# Nanobody mutations at a helical surface of a HAD family hydrolase

The site on this target, a HAD family hydrolase from Bacilli, posed a mixed chemical problem. Leucines and aromatic rings lay among glutamates, aspartates and lysines, so a binder had to cover nonpolar surface without stranding charged groups away from water or a partner.

Target sequence: MTEIKNIIFDWDNTLFPFKEKYWELAHRQLFSEQLGPFTDQELNRFMEKYHEFDELLWPQVHQRKMTIEELREERLSLTIEYFDLKVDENYLTGFFKKFLNRLFELIEPDEQLIQNLKNLSKTTNLPY

Starting nanobody (VHH) sequence: QVQLQESGGGLVQAGGSLRLSCAVSGITFSLAKLYWYRQAPGKQRELVAIILSSGVAAYADSAKGRFTISRDNTKNTVYLQMDNLKPEDTAVYYCNASGDFSQYWGQGTQVTVSS

Structure prediction before any mutation:
């Protein structure tokens, strides 16, 4: 699974269905569990704003004006603050680990995706 | 009591410039994240620019290359320099400050760009 974690961050064409399906789903599940209850509409609005801040900040990471770790925390804190939600001090710093754990829980039963990722890692020699 | 006061709006011809200011009191300004939003008639409010407490700025696509957000921590003031204004930039512009999982809005200032 460590090899597949590295592929998740490096390949756009193979990871596009993965990002739309499992990245989105893992975030939605965690936000519902930890910040909810949300109606579907409230969760959709939260996710829309979360994506907006994510897209806003990525150019700053590419320009080396912030780290990816800073982006992960800032996109979340900006979204939480936009909706006036209250969280514990450690929520922001602990979120990405919980996200990765949830992401791999969702991927593990998807045998076709796991096989596709394994095949890709054999044929591409992706850097890690 | 947190207060945000915008100024600098007005009427300008296309191609012109305006500088918006927002004076902020009642929070620790140096730790705050500061935003400019705008809302055109009949549209949803949209983010224009953000400046983080670190000084890192980021811009919506509509503002890139034309607008500059800045902050002066000695005056507790955030600015939006708007250059090469277009009629599409006509909106009420809102200052926003956030930190400690709270946010605060100004009353807005009208910007009108004539063709």
């Amino acid at each position: 699974m460590t090899e597949i974690k590295n592929i998740i961050f490096d390949w756009d064409n193979t990871l596009f269905p993965f990002k739309e399906k499992y990245w989105e789903l893992a975030h939605r599940q965690l936000f519902s569990e930890q910040l909810g209850p949300f109606t579907d509409q409230e969760l959709n609005r939260f996710m829309e704003k979360y994506h907006e801040f994510d897209e806003l900040l990525w150019p700053q990471v590419h320009q080396r004006k912030m780290t990816i770790e800073e982006l992960r925390e800032e996109r979340l804190s900006l979204t939480i603050e936009y909706f006036d939600l209250k969280v514990d001090e450690n929520y922001l710093t602990g979120f990405f680990k919980k996200f990765l754990n949830r992401l791999f829980e969702l991927i593990e039963p998807d045998e076709q995706l796991i096989q596709n990722l394994k095949n890709l890692s054999k044929t591409t020699n992706l850097p890690y | 009591q947190v207060q945000l006061q915008e100024s600098g709006g007005g009427l300008v011809q296309a191609g012109g410039s305006l500088r918006l200011s927002c004076a902020v009191s009642g929070i620790t300004f140096s730790l705050a994240k500061l935003y400019w939003y705008r809302q055109a008639p009949g549209k949803q409010r949209e983010l224009v620019a953000i400046i983080l407490s670190s000084g890192v700025a980021a811009y919506a696509d509509s503002a890139k290359g034309r607008f500059t957000i800045s902050r002066d921590n000695t005056k507790n003031t955030v600015y939006l320099q708007m250059d090469n204004l277009k009629p599409e930039d006509t909106a009420v512009y809102y200052c926003n400050a956030s930190g400690d999982f709270s946010q605060y809005w100004g009353q807005g200032t009208q910007v009108t760009v004539s063709s």

All structures and binding changes were computed predictions, not measurements. Residues are numbered sequentially along each chain, not by an antibody scheme. Each step mutated the baseline, the best design up to that point.

## The CDR3 edge and the CDR1 contacts

In the first step, p.Gln103Asn seemed to help predicted binding. Binder Gln103, in CDR3, had hydrogen-bonded to the backbone of target Glu81 and Tyr82 and rested against Tyr82. Asparagine gave up that packing, kept the bonds, and added side-chain and backbone hydrogen bonds to target Asp84, which may explain the gain. The variant became the baseline.

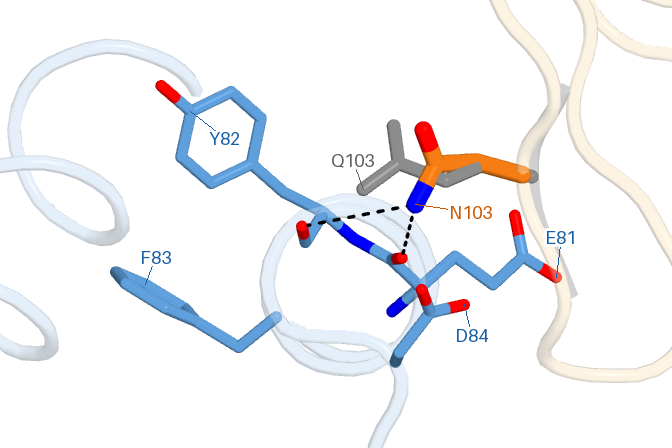
The p.Gln103Asn site, with the old side chain in gray, the new one in orange, and target Glu81, Tyr82, Phe83 and Asp84 in blue. Dashes in these pictures mark polar contacts in a single prediction; the description keeps to bonds found in a majority of the models.

With p.Lys33Arg + p.Gly99Ser, predicted binding went down sharply. Binder Lys33, in CDR1, had formed salt bridges with target Glu74 and Glu81, hydrogen-bonded to Ser77 and lain against Leu78. Binder Gly99, in CDR3, had only grazed Glu81. The variant could not be placed reliably and was discarded. Arginine's broader head group may have fitted poorly, or serine may have restricted the loop, but the step did not separate these possibilities.

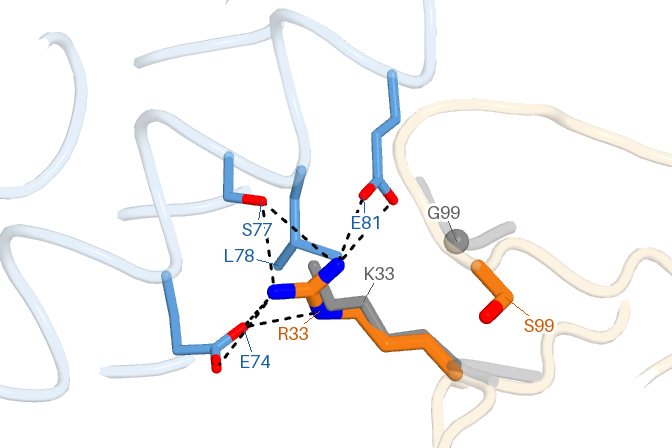
The p.Lys33Arg + p.Gly99Ser sites with target Glu74, Ser77, Leu78 and Glu81.

On its own, p.Lys33Asn was a large loss for predicted binding. Again no dependable binding geometry emerged. Asparagine is short and neutral, so it probably could neither reach across the target glutamates nor offset their charge. The baseline kept Lys33.

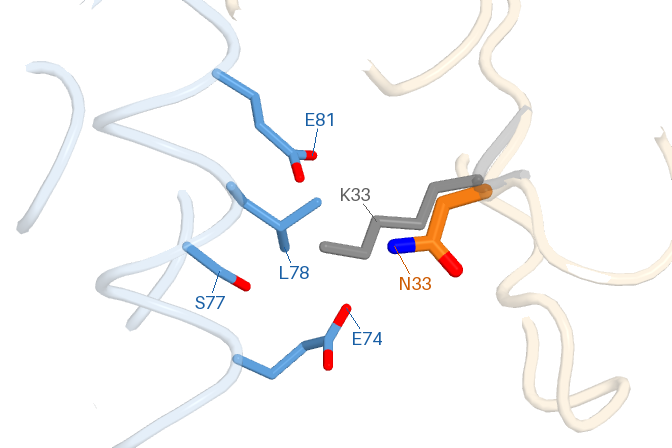
The p.Lys33Asn variant laid onto the earlier design's pose, with target Glu74, Ser77, Leu78 and Glu81.

Next, p.Asn103Tyr was examined, and modelled binding was enhanced by it. The ring lay against target Glu81 and Tyr82, and of asparagine's hydrogen bonds only the one from the binder backbone to target Asp84 remained. Elsewhere, binder Lys33 lost its links to target Glu74 and Ser77, and binder Tyr37 no longer packed against target Tyr82. The ring's broader surface may have outweighed these losses. Tyr103 was carried forward.

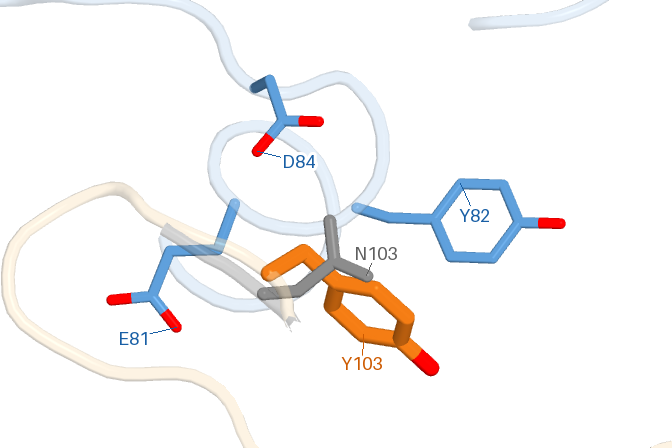
The p.Asn103Tyr site with target Glu81, Tyr82 and Asp84.

The p.Tyr35Leu + p.Tyr103Gln change appeared to help predicted binding and gave a new baseline. In CDR1, binder Tyr35 had contacted target Phe53 and Leu78, whereas leucine contacted only Phe53. The restored binder Gln103 packed against target Glu81 and Tyr82 and hydrogen-bonded to their backbone and to Asp84. The Lys33 and Tyr37 contacts lost in the previous step returned. Against this, binder Tyr37 and Ser98 lost hydrogen bonds to target Lys49 and Glu81, respectively, and binder Leu52 left target Leu78.

Because position 103 had reverted, this design differed from the start only by Leu35, which isolated that mutation as the source of the net gain since then. A smaller nonpolar residue may have let the surfaces settle together better, although its own contacts did not explain the benefit.

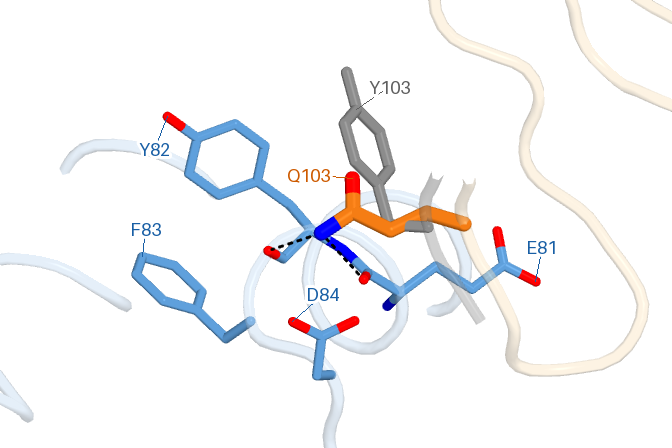
The p.Tyr103Gln site with target Glu81, Tyr82, Phe83 and Asp84.

## CDR2 packing and the CDR3 loop

After p.Leu52Lys, computed binding went down steeply. Binder Leu52, in CDR2, had rested against target Met66 and Glu74. Although lysine could in principle pair with that glutamate, no credible complex was obtained. The cost of placing a charge beside methionine, or close to binder Lys33, may have been responsible. The mutation was dropped.

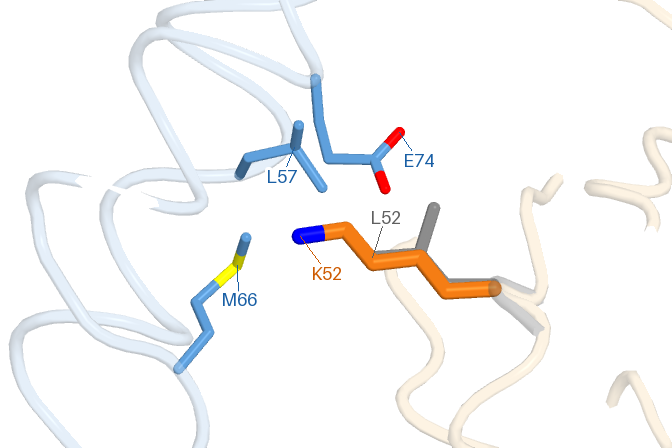
The p.Leu52Lys variant laid onto the earlier design's pose, with target Leu57, Met66 and Glu74.

The mutation p.Asp100Tyr was essentially binding-neutral in the prediction and was not kept. Both residues at this CDR3 position hydrogen-bonded to target Glu81 through their backbone, which probably explains why such different side chains were interchangeable.

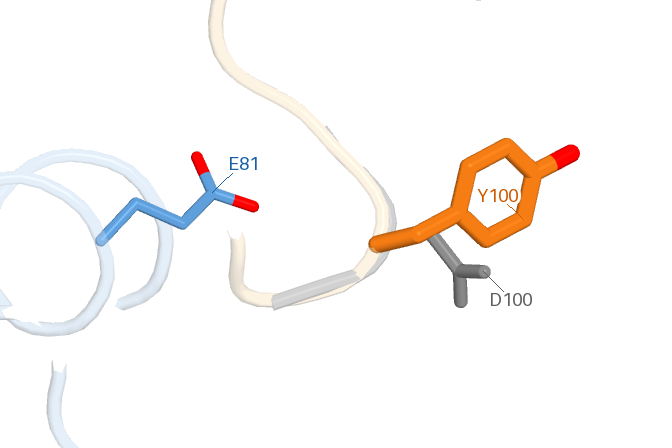
The p.Asp100Tyr site with target Glu81.

When p.Tyr59Ile + p.Ser102Leu was examined, expected binding was largely unaffected. Binder position 59, in CDR2, only skimmed target Leu56 with either residue. Binder Ser102, in CDR3, had marginal contact with target Glu81 and Lys86, and leucine retained only the former. Both positions apparently lay too far toward the rim to matter, and the baseline stood.

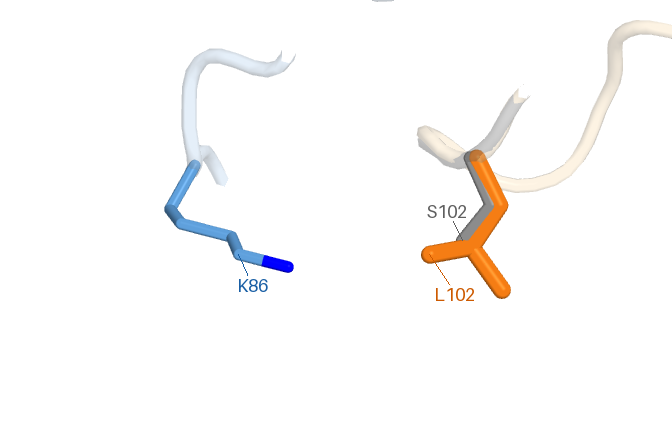
The p.Ser102Leu site with target Lys86.

The p.Leu52Val change seemed to hurt predicted binding severely and was rejected. Valine contacted target Glu81 instead of Met66 and Glu74, which suggested that the nanobody had shifted on the target. Binder Leu35 also lost target Phe53, and binder Gln103 lost its hydrogen bond to target Asp84. Nonpolar character alone did not suffice, perhaps because valine is shorter and branches closer to the backbone.

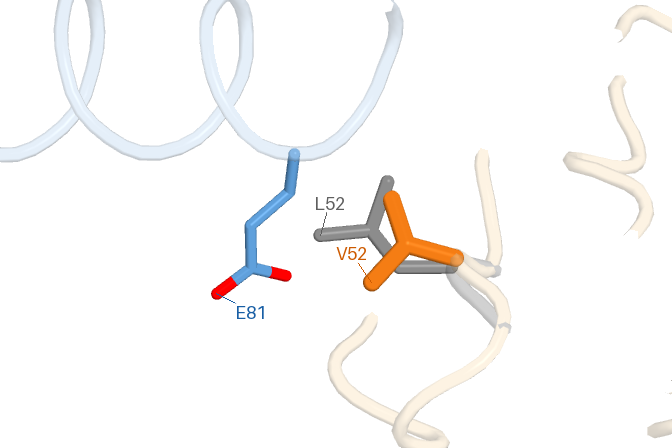
The p.Leu52Val site with target Glu81, the old binder laid onto the new pose.

For p.Leu35Ile + p.Leu52Tyr, modelled binding went down. Binder Ile35 lost the packing against target Phe53 and only brushed Leu78, while binder Tyr52 kept target Met66 and Glu74 and added a hydrogen bond to the latter. Binder Arg45 and Ala57 gained hydrogen bonds to target Tyr82 and Gln60, respectively. However, binder Leu47 and Ile50 came away from target Leu56, and binder Lys33 from target Ser77. Lost nonpolar packing may have outweighed the new bonds. Neither mutation could be blamed alone, and neither was kept.

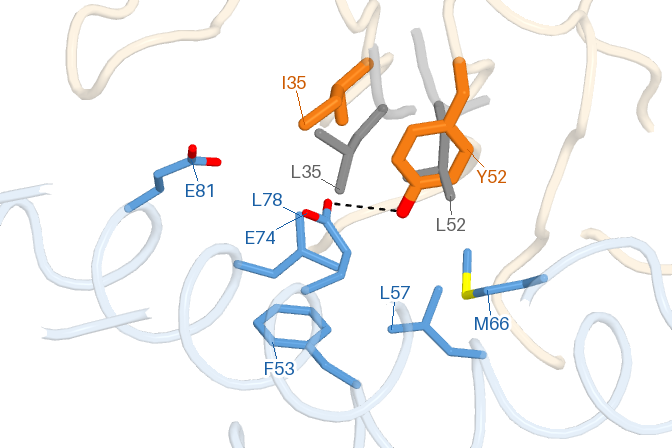
The p.Leu35Ile + p.Leu52Tyr sites with target Phe53, Leu57, Met66, Glu74, Leu78 and Glu81.

In CDR3, p.Phe101Leu was predicted to be about neutral for binding. Binder Phe101 had lain across target Val87, Asp88, Glu89 and Leu92. Leucine retained Val87 and Leu92, along with the backbone hydrogen bond to target Glu81, suggesting that the nonpolar pair was the useful part of this patch. Phe101 stayed in the baseline.

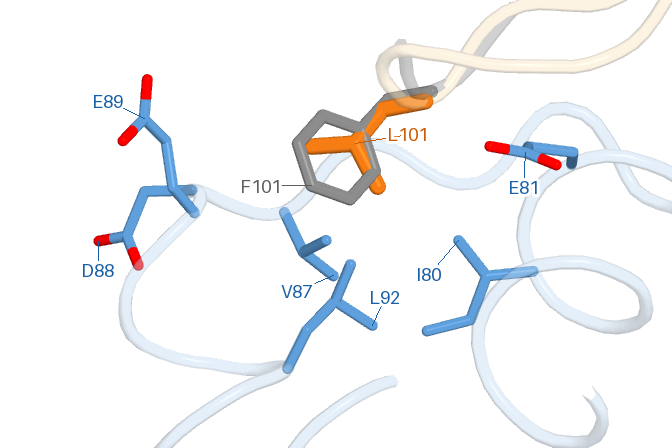
The p.Phe101Leu site with target Ile80, Glu81, Val87, Asp88, Glu89 and Leu92.

The following step examined p.Ser98Thr, which left computed binding much as it was. This CDR3 position exchanged packing against target Glu81 for a hydrogen bond to it, while binder Phe101 lost contact with target Glu89. Either small hydroxyl residue appeared adequate, and serine was retained.

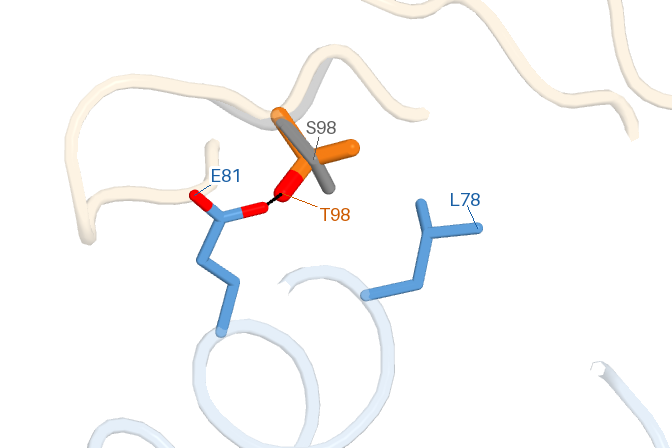
The p.Ser98Thr site with target Leu78 and Glu81.

## The acidic helix face and its flanks

The p.Lys33His change seemed to do little to predicted binding and was not adopted. Histidine hydrogen-bonded to target Glu74 and packed against Glu74 and Leu78, without lysine's salt bridges or its bond to Ser77. Binder Leu52 and Ser98 also lost packing against target Glu74 and Glu81, respectively. A salt bridge therefore appeared dispensable. Set beside asparagine, the result suggested that this position needed a donor large enough to reach Glu74 while covering Leu78.

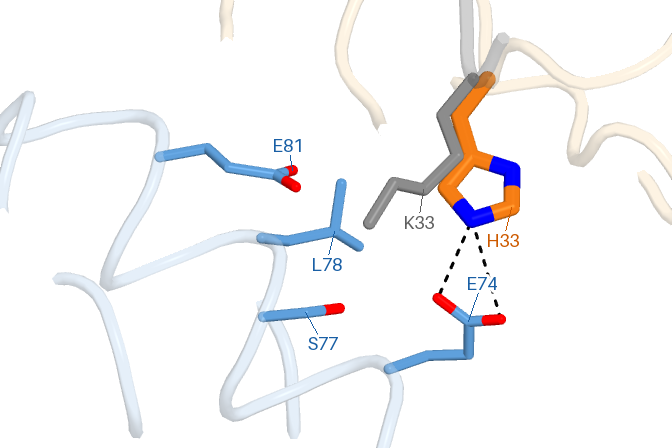
The p.Lys33His site with target Glu74, Ser77, Leu78 and Glu81.

With p.Val56Asp + p.Phe101Lys, expected binding fell a long way. Binder Val56, in CDR2, had leaned on target Gln60 and Lys65, and binder Phe101 had covered target Val87 and Leu92. Each new charge had a potential partner on the target, Lys65 for aspartate and Asp88 or Glu89 for lysine, yet no trustworthy arrangement resulted. Loss of nonpolar contact at either position could have been the cause. The pair was discarded.

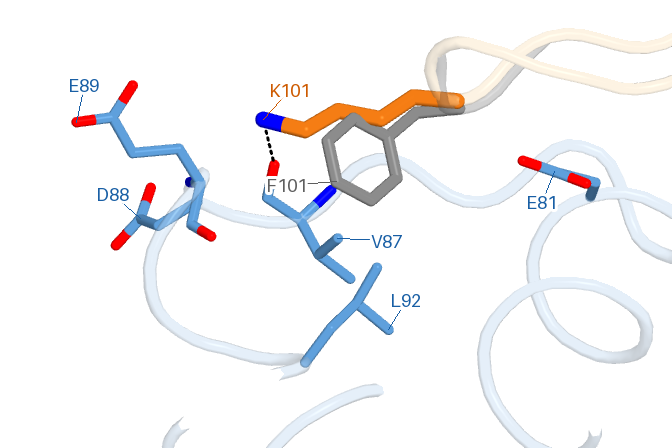
The p.Phe101Lys site with target Glu81, Val87, Asp88, Glu89 and Leu92.

The combination p.Gly99Glu + p.Gln103His was a heavy loss for modelled binding and was not kept. Binder Glu99, like glycine, hardly met target Glu81, but it brought a like charge nearby. Binder His103 held on to Glu81 while losing target Tyr82 and Asp84, and binder Phe101 lost its backbone bond to Glu81. Repulsion, an altered loop shape or the reduced bonding at position 103 could each have contributed.

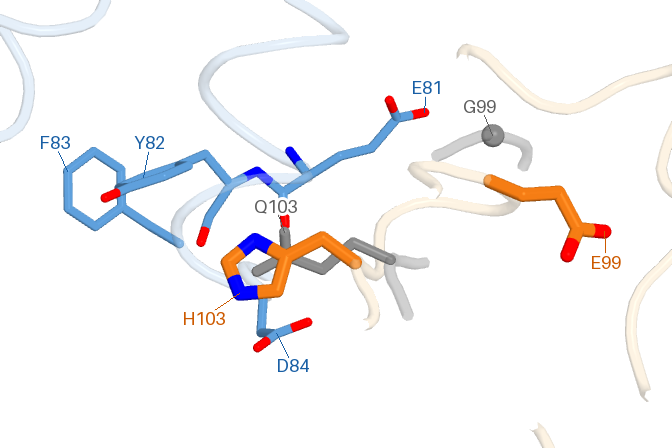
The p.Gly99Glu + p.Gln103His sites with target Glu81, Tyr82, Phe83 and Asp84.

When p.Ala57Thr in CDR2 was examined, predicted binding was practically unaffected. A glancing contact with target Gln60 became a hydrogen bond from the binder backbone, while binder Leu52 lost contact with target Met66. These small changes may have cancelled, and the baseline was retained.

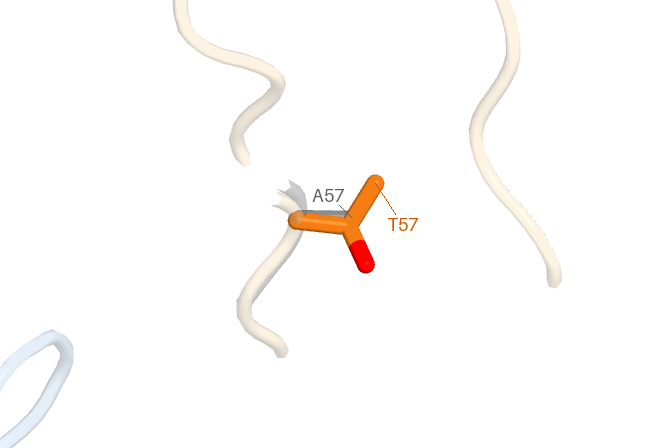
The p.Ala57Thr site, with no target residue close enough to be drawn.

## The interface as a whole

The best design was the one produced by p.Tyr35Leu + p.Tyr103Gln. Its only net mutation was p.Tyr35Leu, yet its predicted binding was far better than that of the starting nanobody, and its interface was modelled with confidence.

Final nanobody sequence: QVQLQESGGGLVQAGGSLRLSCAVSGITFSLAKLLWYRQAPGKQRELVAIILSSGVAAYADSAKGRFTISRDNTKNTVYLQMDNLKPEDTAVYYCNASGDFSQYWGQGTQVTVSS

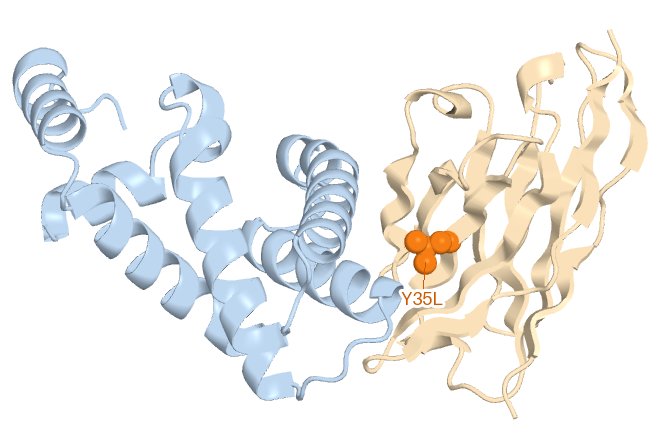
The final complex, with the target in pale blue, the binder in pale orange and the side chain introduced by p.Tyr35Leu as orange spheres.

The predictions favored a binder with a closely fitted nonpolar center. Binder Leu35, Leu47, Ile50 and Ala58 together covered target Phe53, Leu56 and Leu78, while framework Tyr37 and Trp105 met target Tyr82. Leucine was preferred over tyrosine at binder position 35, and over lysine or valine at position 52, beside target Met66 and Glu74. At position 101, either phenylalanine or leucine served against target Val87 and Leu92.

Around this center, the predictions favored hydrogen-bond donors with sufficient reach: lysine or histidine at binder position 33, facing target Glu74, and glutamine at 103, facing target Glu81, Tyr82 and Asp84. Asparagine and tyrosine at 103 had improved on glutamine alongside Tyr35 but were not tried with Leu35. Binder positions 57, 59, 98, 100 and 102 tolerated the substitutions tested without benefit. The predictions argued against short side chains at 33 and 52 and against lysine at 52. Less certainly, because those mutations came in pairs, they also disfavored replacing Gly99 or putting charges at 56 and 101, even with opposite charges nearby on the target.